# Nanobody mutations at the interface with a histidine phosphatase family protein

The starting design is a 122-residue nanobody that sits against helices and loops of its target, a histidine phosphatase family protein from a Gammaproteobacteria bacterium. All structures and binding effects described here are computed, not measured, and may be mistaken.

Target sequence: MHKKKIILIRHGEAASTWDGDDRDPGLSKKGVDQAKSINDFTKSIFSKGYDFISSPKKRAIETLSYASEGIDVDFDINESFVEIPAEDIDSDIRFEWLKDISTRKIETLPDDIKNWRERIITETLGLKNNSIIFCHFMVINVLVGYAIKKDRLLHFYPDNASITEIEVENEKISVISMKDVEKTIINV

Starting nanobody: QVQLQESGGGLVQAGGSLRLSCAVSGSSVSRLIMDWYRQAPGKQRELVASLDPIDNTYYADSVKGRFTITRDNAKNTVYLQMNSLKPEDTAVYYCHAKNGFNIFGSRDSDYWGQGTQVTVSS

Structure prediction before any mutation:
């Protein structure tokens, strides 16, 4: 099978969810600036003929929109690349819940979280062309974790608008580069 | 409101050791990504070491093998053990923190200490 290069973009900073009841906020003003900061990179990726894909979340779609200002990009929305399902977790316990599920062995996770993870991996392995995917923190961790063969979800802390590059070949995923705004941390 | 207080800087001869401390108040250090940055005169501030809530570490190539970042949850303190110091390690060292589990990517604050001077004489 052909090698496919996959670029993973974490969305820019989301508008504050504490301001209201919006369960799908768009970008903050800072998030818009972050998305615009990768415009030159995104134009380069477009000129190389990459497929453009976004999570259905407003913050991911808006990141794609601002990052691609000045090009007329046709993109697909793909439900498989949504963030870890945590919408129903009470805000009072969400931090401890995320810490627990992020650091437990994957085999011990609830079925809905395991199915979410498997969809991300399966969808990524099945991509036909070089692709750039605007997505989320834990989505990127799923794919990096699969590539480095770790049995936990959380491996590093990709920053808003960070760029992670992976390669798909023969049902395997390899990490090519892990670039964030300031640092990359991998527990090897 | 997280507050960071560095200590342990000073003058040391090349080849010597120092341990920097960063006392954290206003949050548990176990919830934070804790970093050490340094800034030499006329240079940009650079990341030296980082420790996240799941005990992953990062070290800049220039300090790898000589510096060690650790955390003491009971004292709510992060340390930078600096061994085999070189004159080029001379800088103001800053403790830095941000929330470790801002997974949904909403607005978050980062926090800086005031800095502590490390001077390595040849």
């Amino acid at each position: 099978m052909h090698k496919k290069k996959i670029i993973l973009i974490r969305h820019g900073e989301a508008a504050s969810t504490w301001d209201g009841d919006d369960r799908d906020p768009g970008l903050s003003k800072k998030g818009v600036d972050q998305a615009k900061s990768i415009n030159d990179f995104t134009k380069s990726i477009f000129s190389k003929g990459y497929d453009f894909i976004s999570s259905p979340k407003k913050r991911a779609i808006e990141t794609l929109s601002y990052a691609s200002e000045g090009i007329d990009v046709d993109f697909d929305i793909n439900e498989s690349f949504v963030e870890i399902p945590a919408e129903d977790i009470d805000s009072d316990i969400r931090f401890e819940w995320l810490k627990d599920i992020s650091t437990r062995k994957i085999e011990t996770l609830p079925d809905d979280i395991k199915n979410w993870r498997e969809r991300i991996i399966t969808e990524t392995l099945g991509l036909k062309n070089n692709s750039i995917i605007f997505c989320h923190f834990m989505v990127i961790n799923v794919l990096v974790g699969y590539a480095i063969k770790k049995d936990r979800l959380l491996h590093f802390y990709p920053d808003n608008a960070s760029i992670t590059e992976i390669e798909v070949e023969n049902e395997k995923i390899s990490v090519i580069s892990m670039k964030d705004v300031e640092k990359t941390i991998i527990n090897v | 409101q997280v507050q960071l207080q560095e200590s342990g800087g000073g003058l040391v001869q090349a080849g010597g050791s120092l341990r920097l401390s960063c006392a954290v108040s206003g949050s548990s250090v176990s919830r934070l990504i804790m970093d050490w940055y340094r800034q030499a005169p006329g240079k940009q501030r650079e990341l030296v070491a980082s420790l996240d809530p799941i005990d992953n570490t990062y070290y800049a190539d220039s300090v790898k093998g000589r510096f060690t970042i650790t955390r003491d949850n009971a004292k709510n303190t992060v340390y930078l053990q600096m061994n085999s110091l070189k004159p080029e390690d001379t800088a103001v060292y800053y403790c830095h923190a941000k929330n470790g589990f801002n997974i949904f990517g909403s607005r978050d604050s980062d926090y800086w200490g005031q800095g502590t001077q490390v001077t390595v004489s040849s």

Numbering runs sequentially along each chain and follows no antibody scheme. In the binder's CDR3, F101 rests on target F95, K99 and L154, while I103 lies against target E83, L98, F137 and M138. The backbone of this loop hydrogen-bonds to target R10 and A14. Binder I33 in CDR1 and D52 and P53 in CDR2 gather around target Y157, and binder R31 and D35 form salt bridges with target E96 and K183, respectively.

Each variant is made from, and compared with, the best design so far, called the baseline.

## F to L at position 104

The binder is modified by F to L at position 104, and its predicted affinity holds about steady. The phenylalanine lies against target E83 and A86, whereas the leucine meets target R59 and hydrogen-bonds through its backbone to target H11 and R59. Binder R107 loses its packing with target E13. The new contacts may offset the lost ones, and the baseline is unchanged.

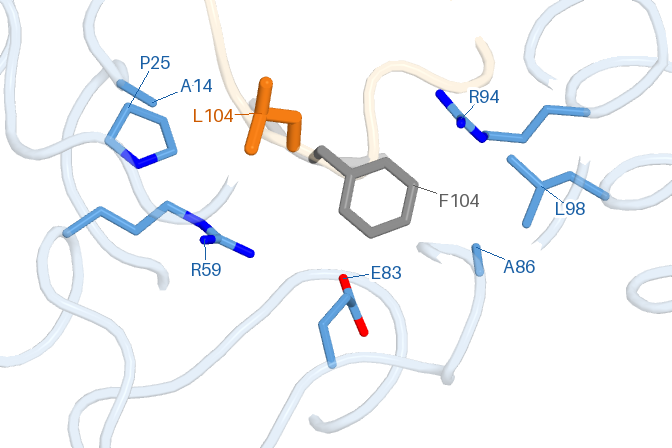
F to L at position 104, with the old side chain in gray, the new one in orange and target residues, including R59, E83 and A86, in blue. Throughout, dashed lines are the polar contacts of just the one model drawn; the discussion ignores those that don't recur across predictions.

## G to Y at position 100

The variant with G to Y at position 100 is predicted to be a weaker binder than the baseline. Glycine only grazes target Y157, while tyrosine hydrogen-bonds to it and packs against both it and target F95. However, binder I33 loses its contact with that target tyrosine, and the salt bridges of binder R31 and D35 disappear. Making room for the ring may displace CDR1, and glycine is kept.

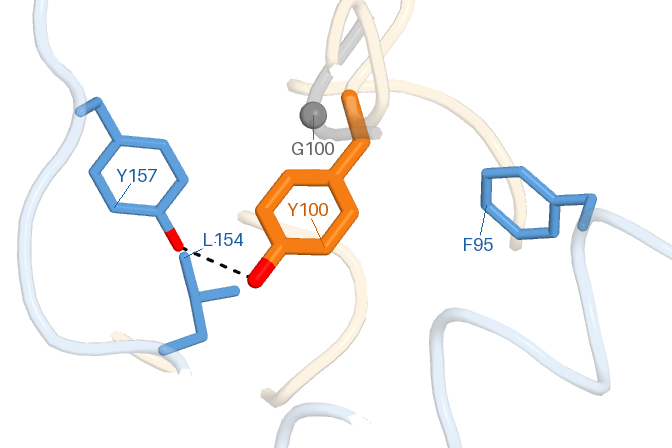
G to Y at position 100, beside target F95, L154 and Y157.

## I to P at position 33

For I to P at position 33, the computed verdict is a severely impaired binder. Isoleucine rests on target Y157, but the proline variant cannot be placed reliably on the target. Proline restricts the backbone and lacks an amide hydrogen, so it may distort CDR1. Isoleucine stays.

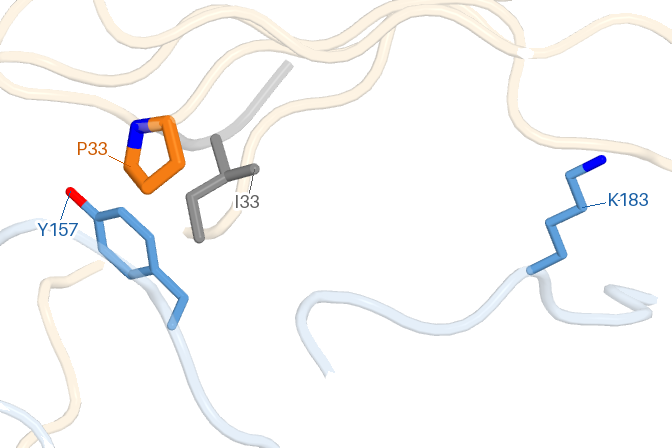
I to P at position 33, with target Y157 and K183.

## S to G at position 30

Relative to the baseline, S to G at position 30 seems to leave predicted complex formation unaffected. Serine just brushes target K99, and glycine is similarly marginal to target F95 and K99. This side chain apparently contributes little, and the mutation is not carried forward.

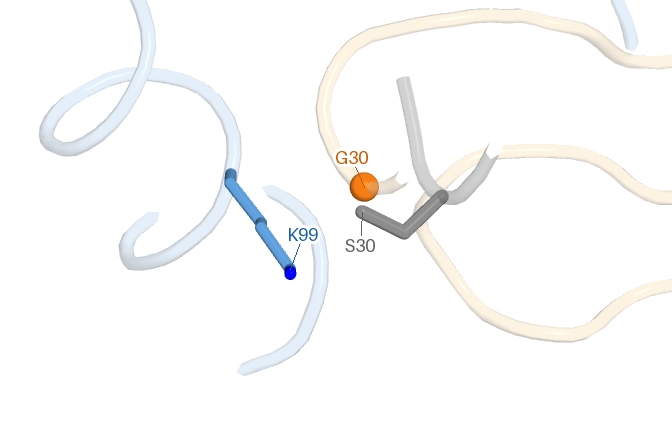
S to G at position 30, near target K99.

## R to K at position 107

With R to K introduced at position 107, the modelled affinity stays about level. Lysine preserves the positive charge and the packing against target E13, and adds a main-chain hydrogen bond with target A14. Binder D35 loses its salt bridge to target K183. The conservative exchange appears tolerated, but the baseline keeps arginine.

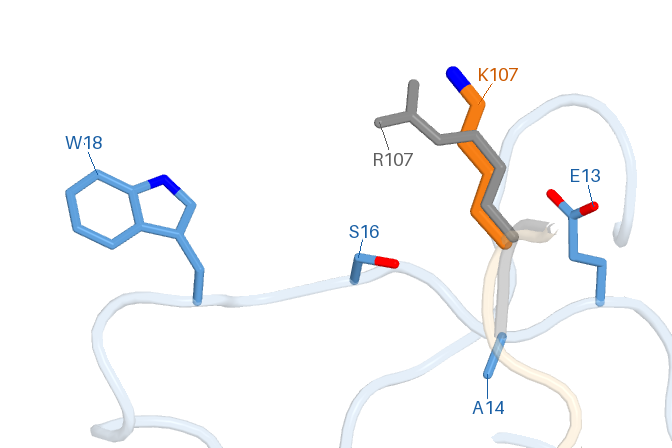
R to K at position 107, with target E13, A14, S16 and W18.

## I to W at position 54

The binder is altered by I to W at position 54, and its predicted affinity falls. Isoleucine fits against target T103 and L154, whereas the tryptophan variant has no dependable binding geometry. The indole may be too large for this spot, and the mutation is dropped.

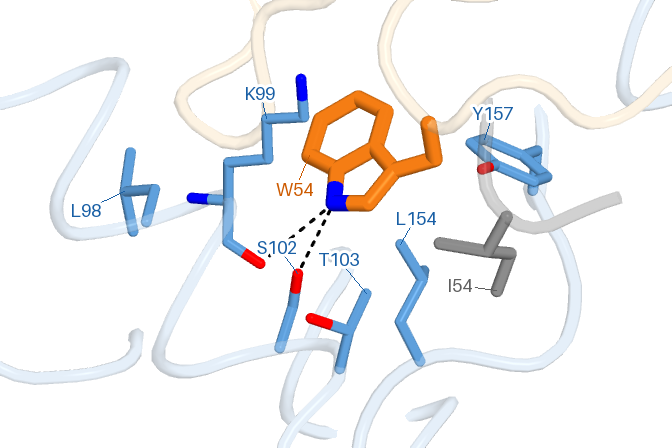
I to W at position 54, among target residues including K99, T103 and L154.

## N to R at position 99

The variant with N to R at position 99 is expected to bind about as well as the baseline. Neither residue makes a lasting contact with the target. Elsewhere, binder P53 and I54 gain contacts with target K99, while binder R31 loses its salt bridge to target E96. These indirect shifts seem to balance, and asparagine remains.

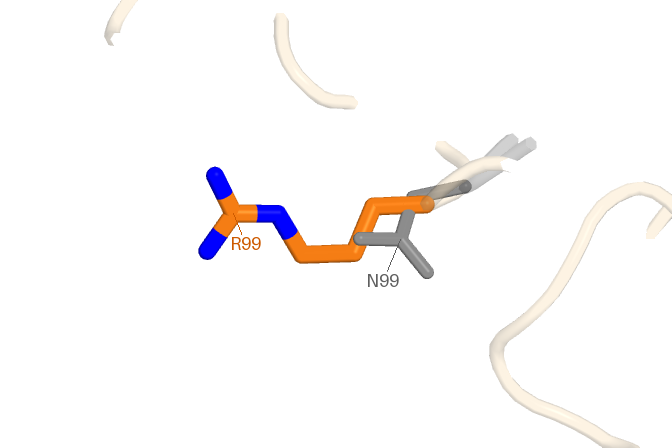
N to R at position 99, with no target residue close enough to be shown.

## I to T at position 54

For I to T at position 54, the prediction is an improved binder. Threonine keeps the contact with target T103 and gives up the one with target L154. Together with the tryptophan result, this suggests that a small, partly polar side chain suits the position, although the contacts alone do not explain the gain. This variant becomes the baseline.

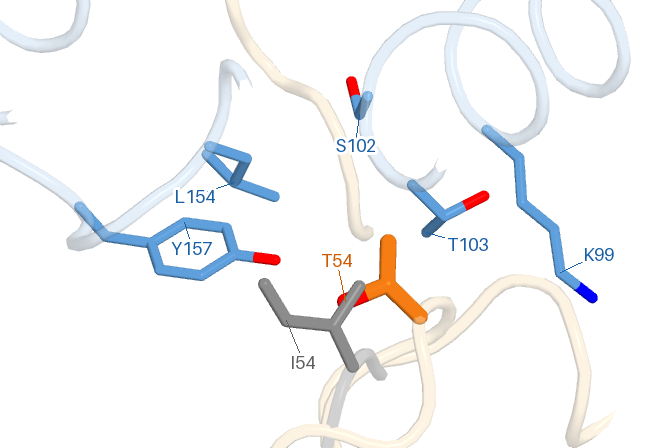
I to T at position 54, with target S102, T103 and L154 among the residues shown.

## D to T at position 108

Against the new baseline, D to T at position 108 seems to disfavor complex formation in the prediction. Aspartate makes only glancing contact with target E13, and threonine has no consistent partner, while binder I103 gains packing against target E83. These contacts do not account for the decline, which may reflect the lost charge or a changed loop shape. Aspartate is retained.

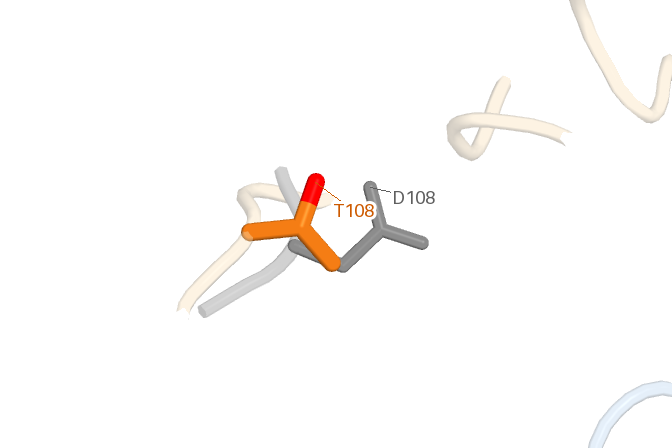
D to T at position 108, with no target residue near enough to appear.

## S to T at position 106

With S to T introduced at position 106, the computed affinity rises. Serine only skims target E13, A14, S16 and W18, whereas threonine packs against target A14 and S16. Binder F101 also gains contact with target L154, binder F104 with target R94, and the backbone of binder D108 hydrogen-bonds to target E13. The added methyl group may fill a small gap while the branched side chain steadies CDR3. The mutation joins T54 in the baseline.

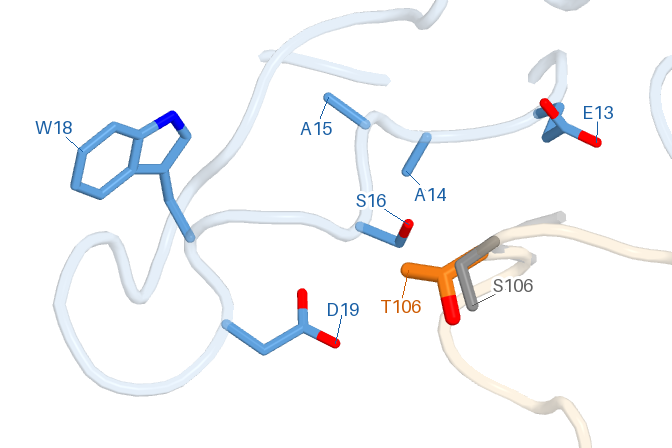
S to T at position 106, along target E13, A14, S16 and W18.

## D to Y at position 35

The binder is changed by D to Y at position 35, and its predicted affinity is essentially unaltered. The salt bridge to target K183 gives way to a faint contact with target T184. Binder T106 also loses its packing with target A14, and binder D108 its backbone bond to target E13. The salt bridge thus appears dispensable, but the baseline stays as it is.

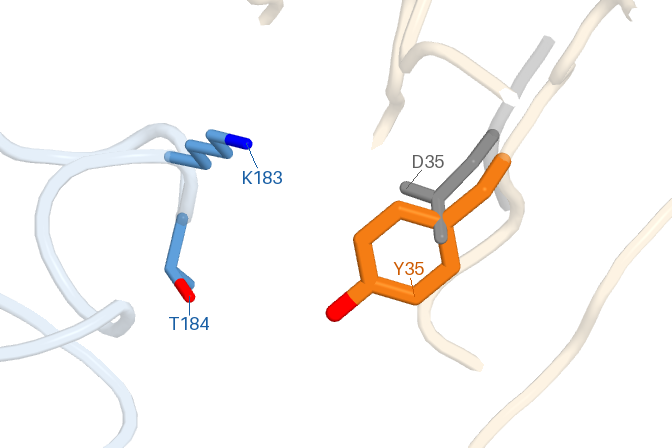
D to Y at position 35, next to target K183 and T184.

## I to V at position 103 and D to R at position 108

The variant combining I to V at position 103 with D to R at position 108 is predicted to be a much weaker binder. Valine keeps the isoleucine's contacts with target E83, L98 and F137 and adds target M138. Arginine loses the backbone hydrogen bonds that aspartate makes to target E13 and K30, and binder F104 shifts from target E87 to E83. Charge reversal near target K30 is a plausible cause, though neither mutation is tested alone. Both are discarded.

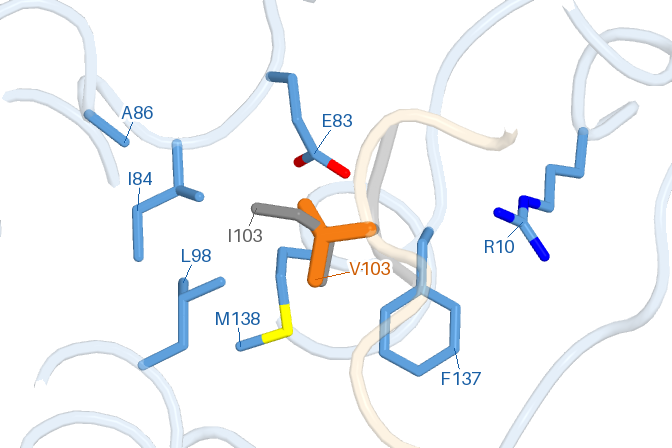
I to V at position 103, facing target E83, L98, F137 and M138.

## G to E at position 105

For G to E at position 105, the modelled verdict is an impaired binder. Glycine shares a main-chain hydrogen bond with target A14, while glutamate holds no stable contact. Neighboring binder F104 leaves target E87 for target W97 and L98. The loop probably needs glycine's small size or backbone freedom to approach the target here, and the baseline keeps it.

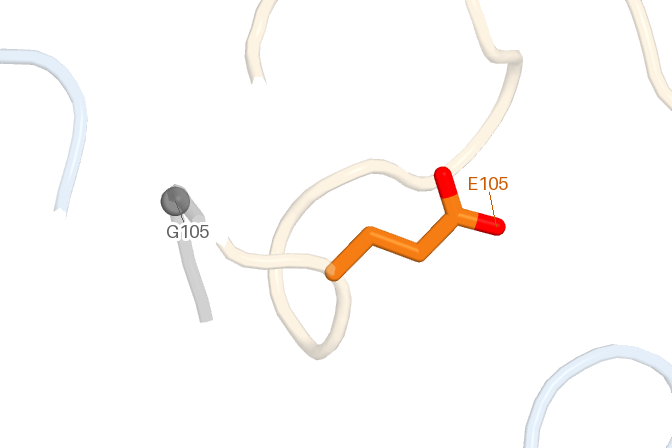
G to E at position 105, with the old binder laid onto the new pose and no target residue close enough to be drawn.

## R to L at position 107 and D to Y at position 108

Relative to the baseline, R to L at position 107 with D to Y at position 108 seems to strongly disfavor predicted complex formation. Leucine engages the target more than arginine does, packing against target S16 and forming a main-chain hydrogen bond with target A14. Tyrosine, however, forfeits the backbone bonds to target E13 and K30, and binder F104 trades target R94 for E83. Loss of the aspartate is again a likely contributor, but a cost from leucine cannot be excluded. Neither mutation is kept.

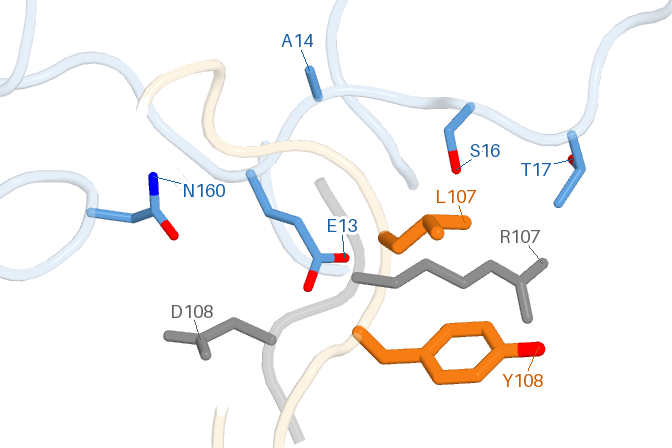
R to L at position 107 and D to Y at position 108, with target E13, A14, S16 and N160.

## R to Y at position 31

With R to Y introduced at position 31, the expected affinity falls. Arginine lies against target F95, whereas tyrosine lies against target K99. CDR2 also rearranges: binder D52 loses its hydrogen bond to target Y157, and binder P53 loses its contacts with target F95 and K99. New contacts from binder P53 to target Y157 and from binder T54 to target H155 apparently fail to compensate. Arginine stays.

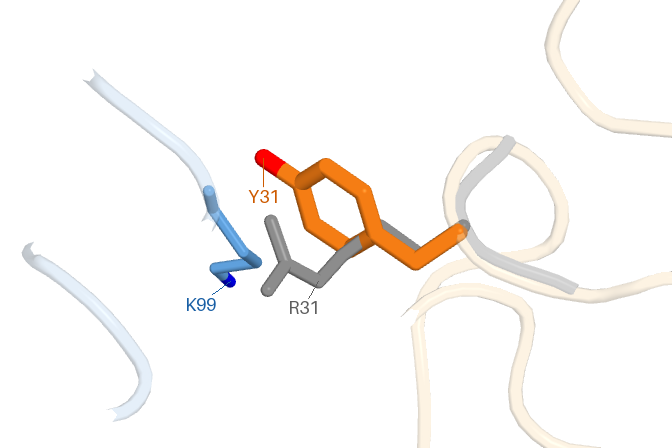
R to Y at position 31 near target K99, with the old binder laid onto the new pose.

## D to K at position 108

The binder is modified by D to K at position 108, and its computed affinity drops. The backbone hydrogen bonds to target E13 and K30 vanish, leaving lysine in light contact with target E13. Binder K98 also comes close to the like-charged target K183, and binder F104 gains packing with target E83. Since neutral threonine also fares worse, the loss of aspartate probably matters beyond any repulsion of lysine. The baseline is unchanged.

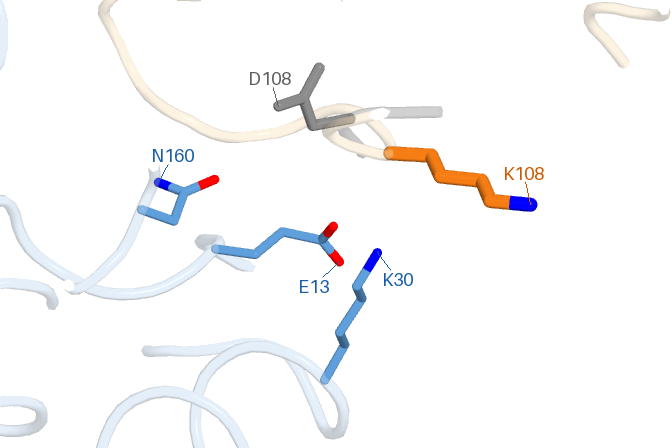
D to K at position 108, with target E13, K30 and N160.

## N to D at position 56 and N to D at position 102

The variant with N to D at both positions 56 and 102 is predicted to be a stronger binder. Binder N56 has no regular partner in the baseline, but D56 forms a salt bridge with target R152. Binder D102 keeps the asparagine's backbone hydrogen bond to target R10, and its charge may suit that arginine. In addition, binder F101 reaches target S102, and binder D108 gains packing and a salt bridge with target K30. Better charge pairing is a reasonable explanation, though the gain cannot be assigned to either mutation. Both enter the baseline.

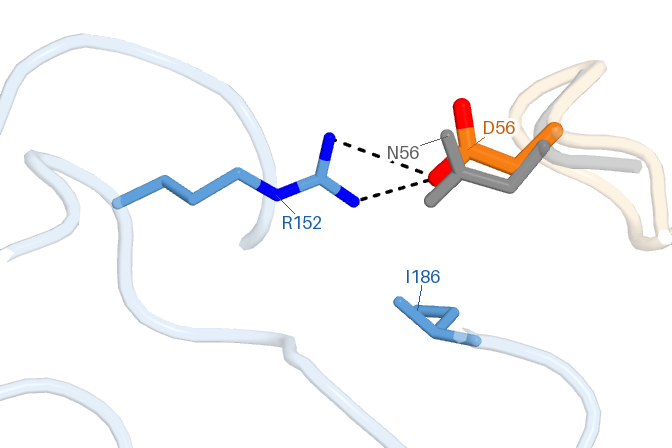
N to D at position 56, beside target R152 and I186.

## K to M at position 98 and T to N at position 106

For K to M at position 98 with T to N at position 106, the prediction is a greatly impaired binder. Lysine scarcely reaches target D159, and methionine is equally peripheral to target K183. Asparagine packs against target A14, as threonine does. Binder D108 loses its packing with target E13 and its hydrogen bond to target Q34, which hints at a shifted CDR3. These modest changes explain neither the size of the decline nor which mutation causes it, and both are rejected.

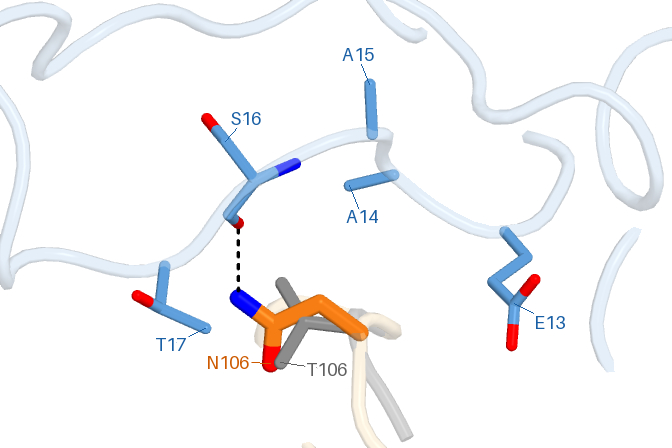
T to N at position 106, along target E13, A14, A15, S16 and T17.

## The final design and what the target favors

The best design carries I to T at position 54, S to T at position 106, and N to D at positions 56 and 102. It is predicted to bind far better than the starting nanobody, and its interface is modelled with confidence.

Final nanobody: QVQLQESGGGLVQAGGSLRLSCAVSGSSVSRLIMDWYRQAPGKQRELVASLDPTDDTYYADSVKGRFTITRDNAKNTVYLQMNSLKPEDTAVYYCHAKNGFDIFGTRDSDYWGQGTQVTVSS

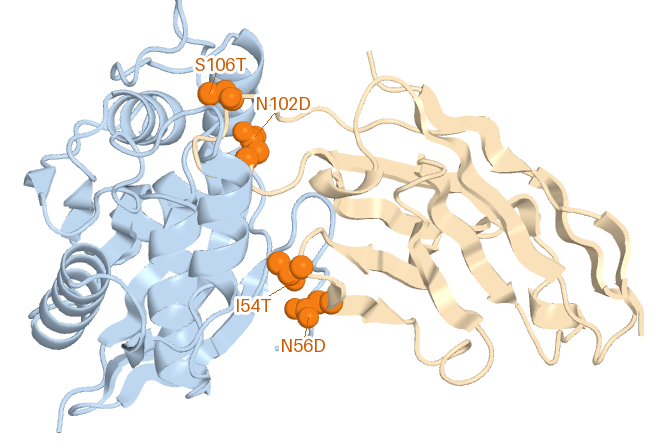
The whole final complex, with the target in pale blue, the binder in pale orange and the side chains that differ from the start as orange spheres.

CDR3 carries much of the modelled interface. Binder F101 lies among target F95, L98, K99, S102 and L154, binder I103 against target L98 and F137, and binder F104 against target E83 and R94. The predictions are consistent with hydrophobic side chains at these positions, with leucine tolerated at 104 in the starting design. Along target A14, they favor glycine at binder position 105 and threonine at 106. They also favor aspartate at binder position 108, which engages target E13, K30, Q34 and N160. Every variant that replaces it fares worse.

Outside CDR3, the predictions favor keeping binder R31 against target F95, preserving the contacts of binder I33 and D52 with target Y157, and placing a small threonine at binder position 54 against target T103. Aspartates at binder positions 56 and 102, near target R152 and R10, are favored as a pair, whereas the salt bridges to target E96 and K183 appear optional.

The predictions disfavor proline at binder position 33, tyrosine at 31, a bulky ring at 54, and the larger side chains tried in place of the glycines at 100 and 105. Overall, they favor modest changes in size or charge that preserve the existing fit of the loops over large side chains that gain a local contact at the expense of others.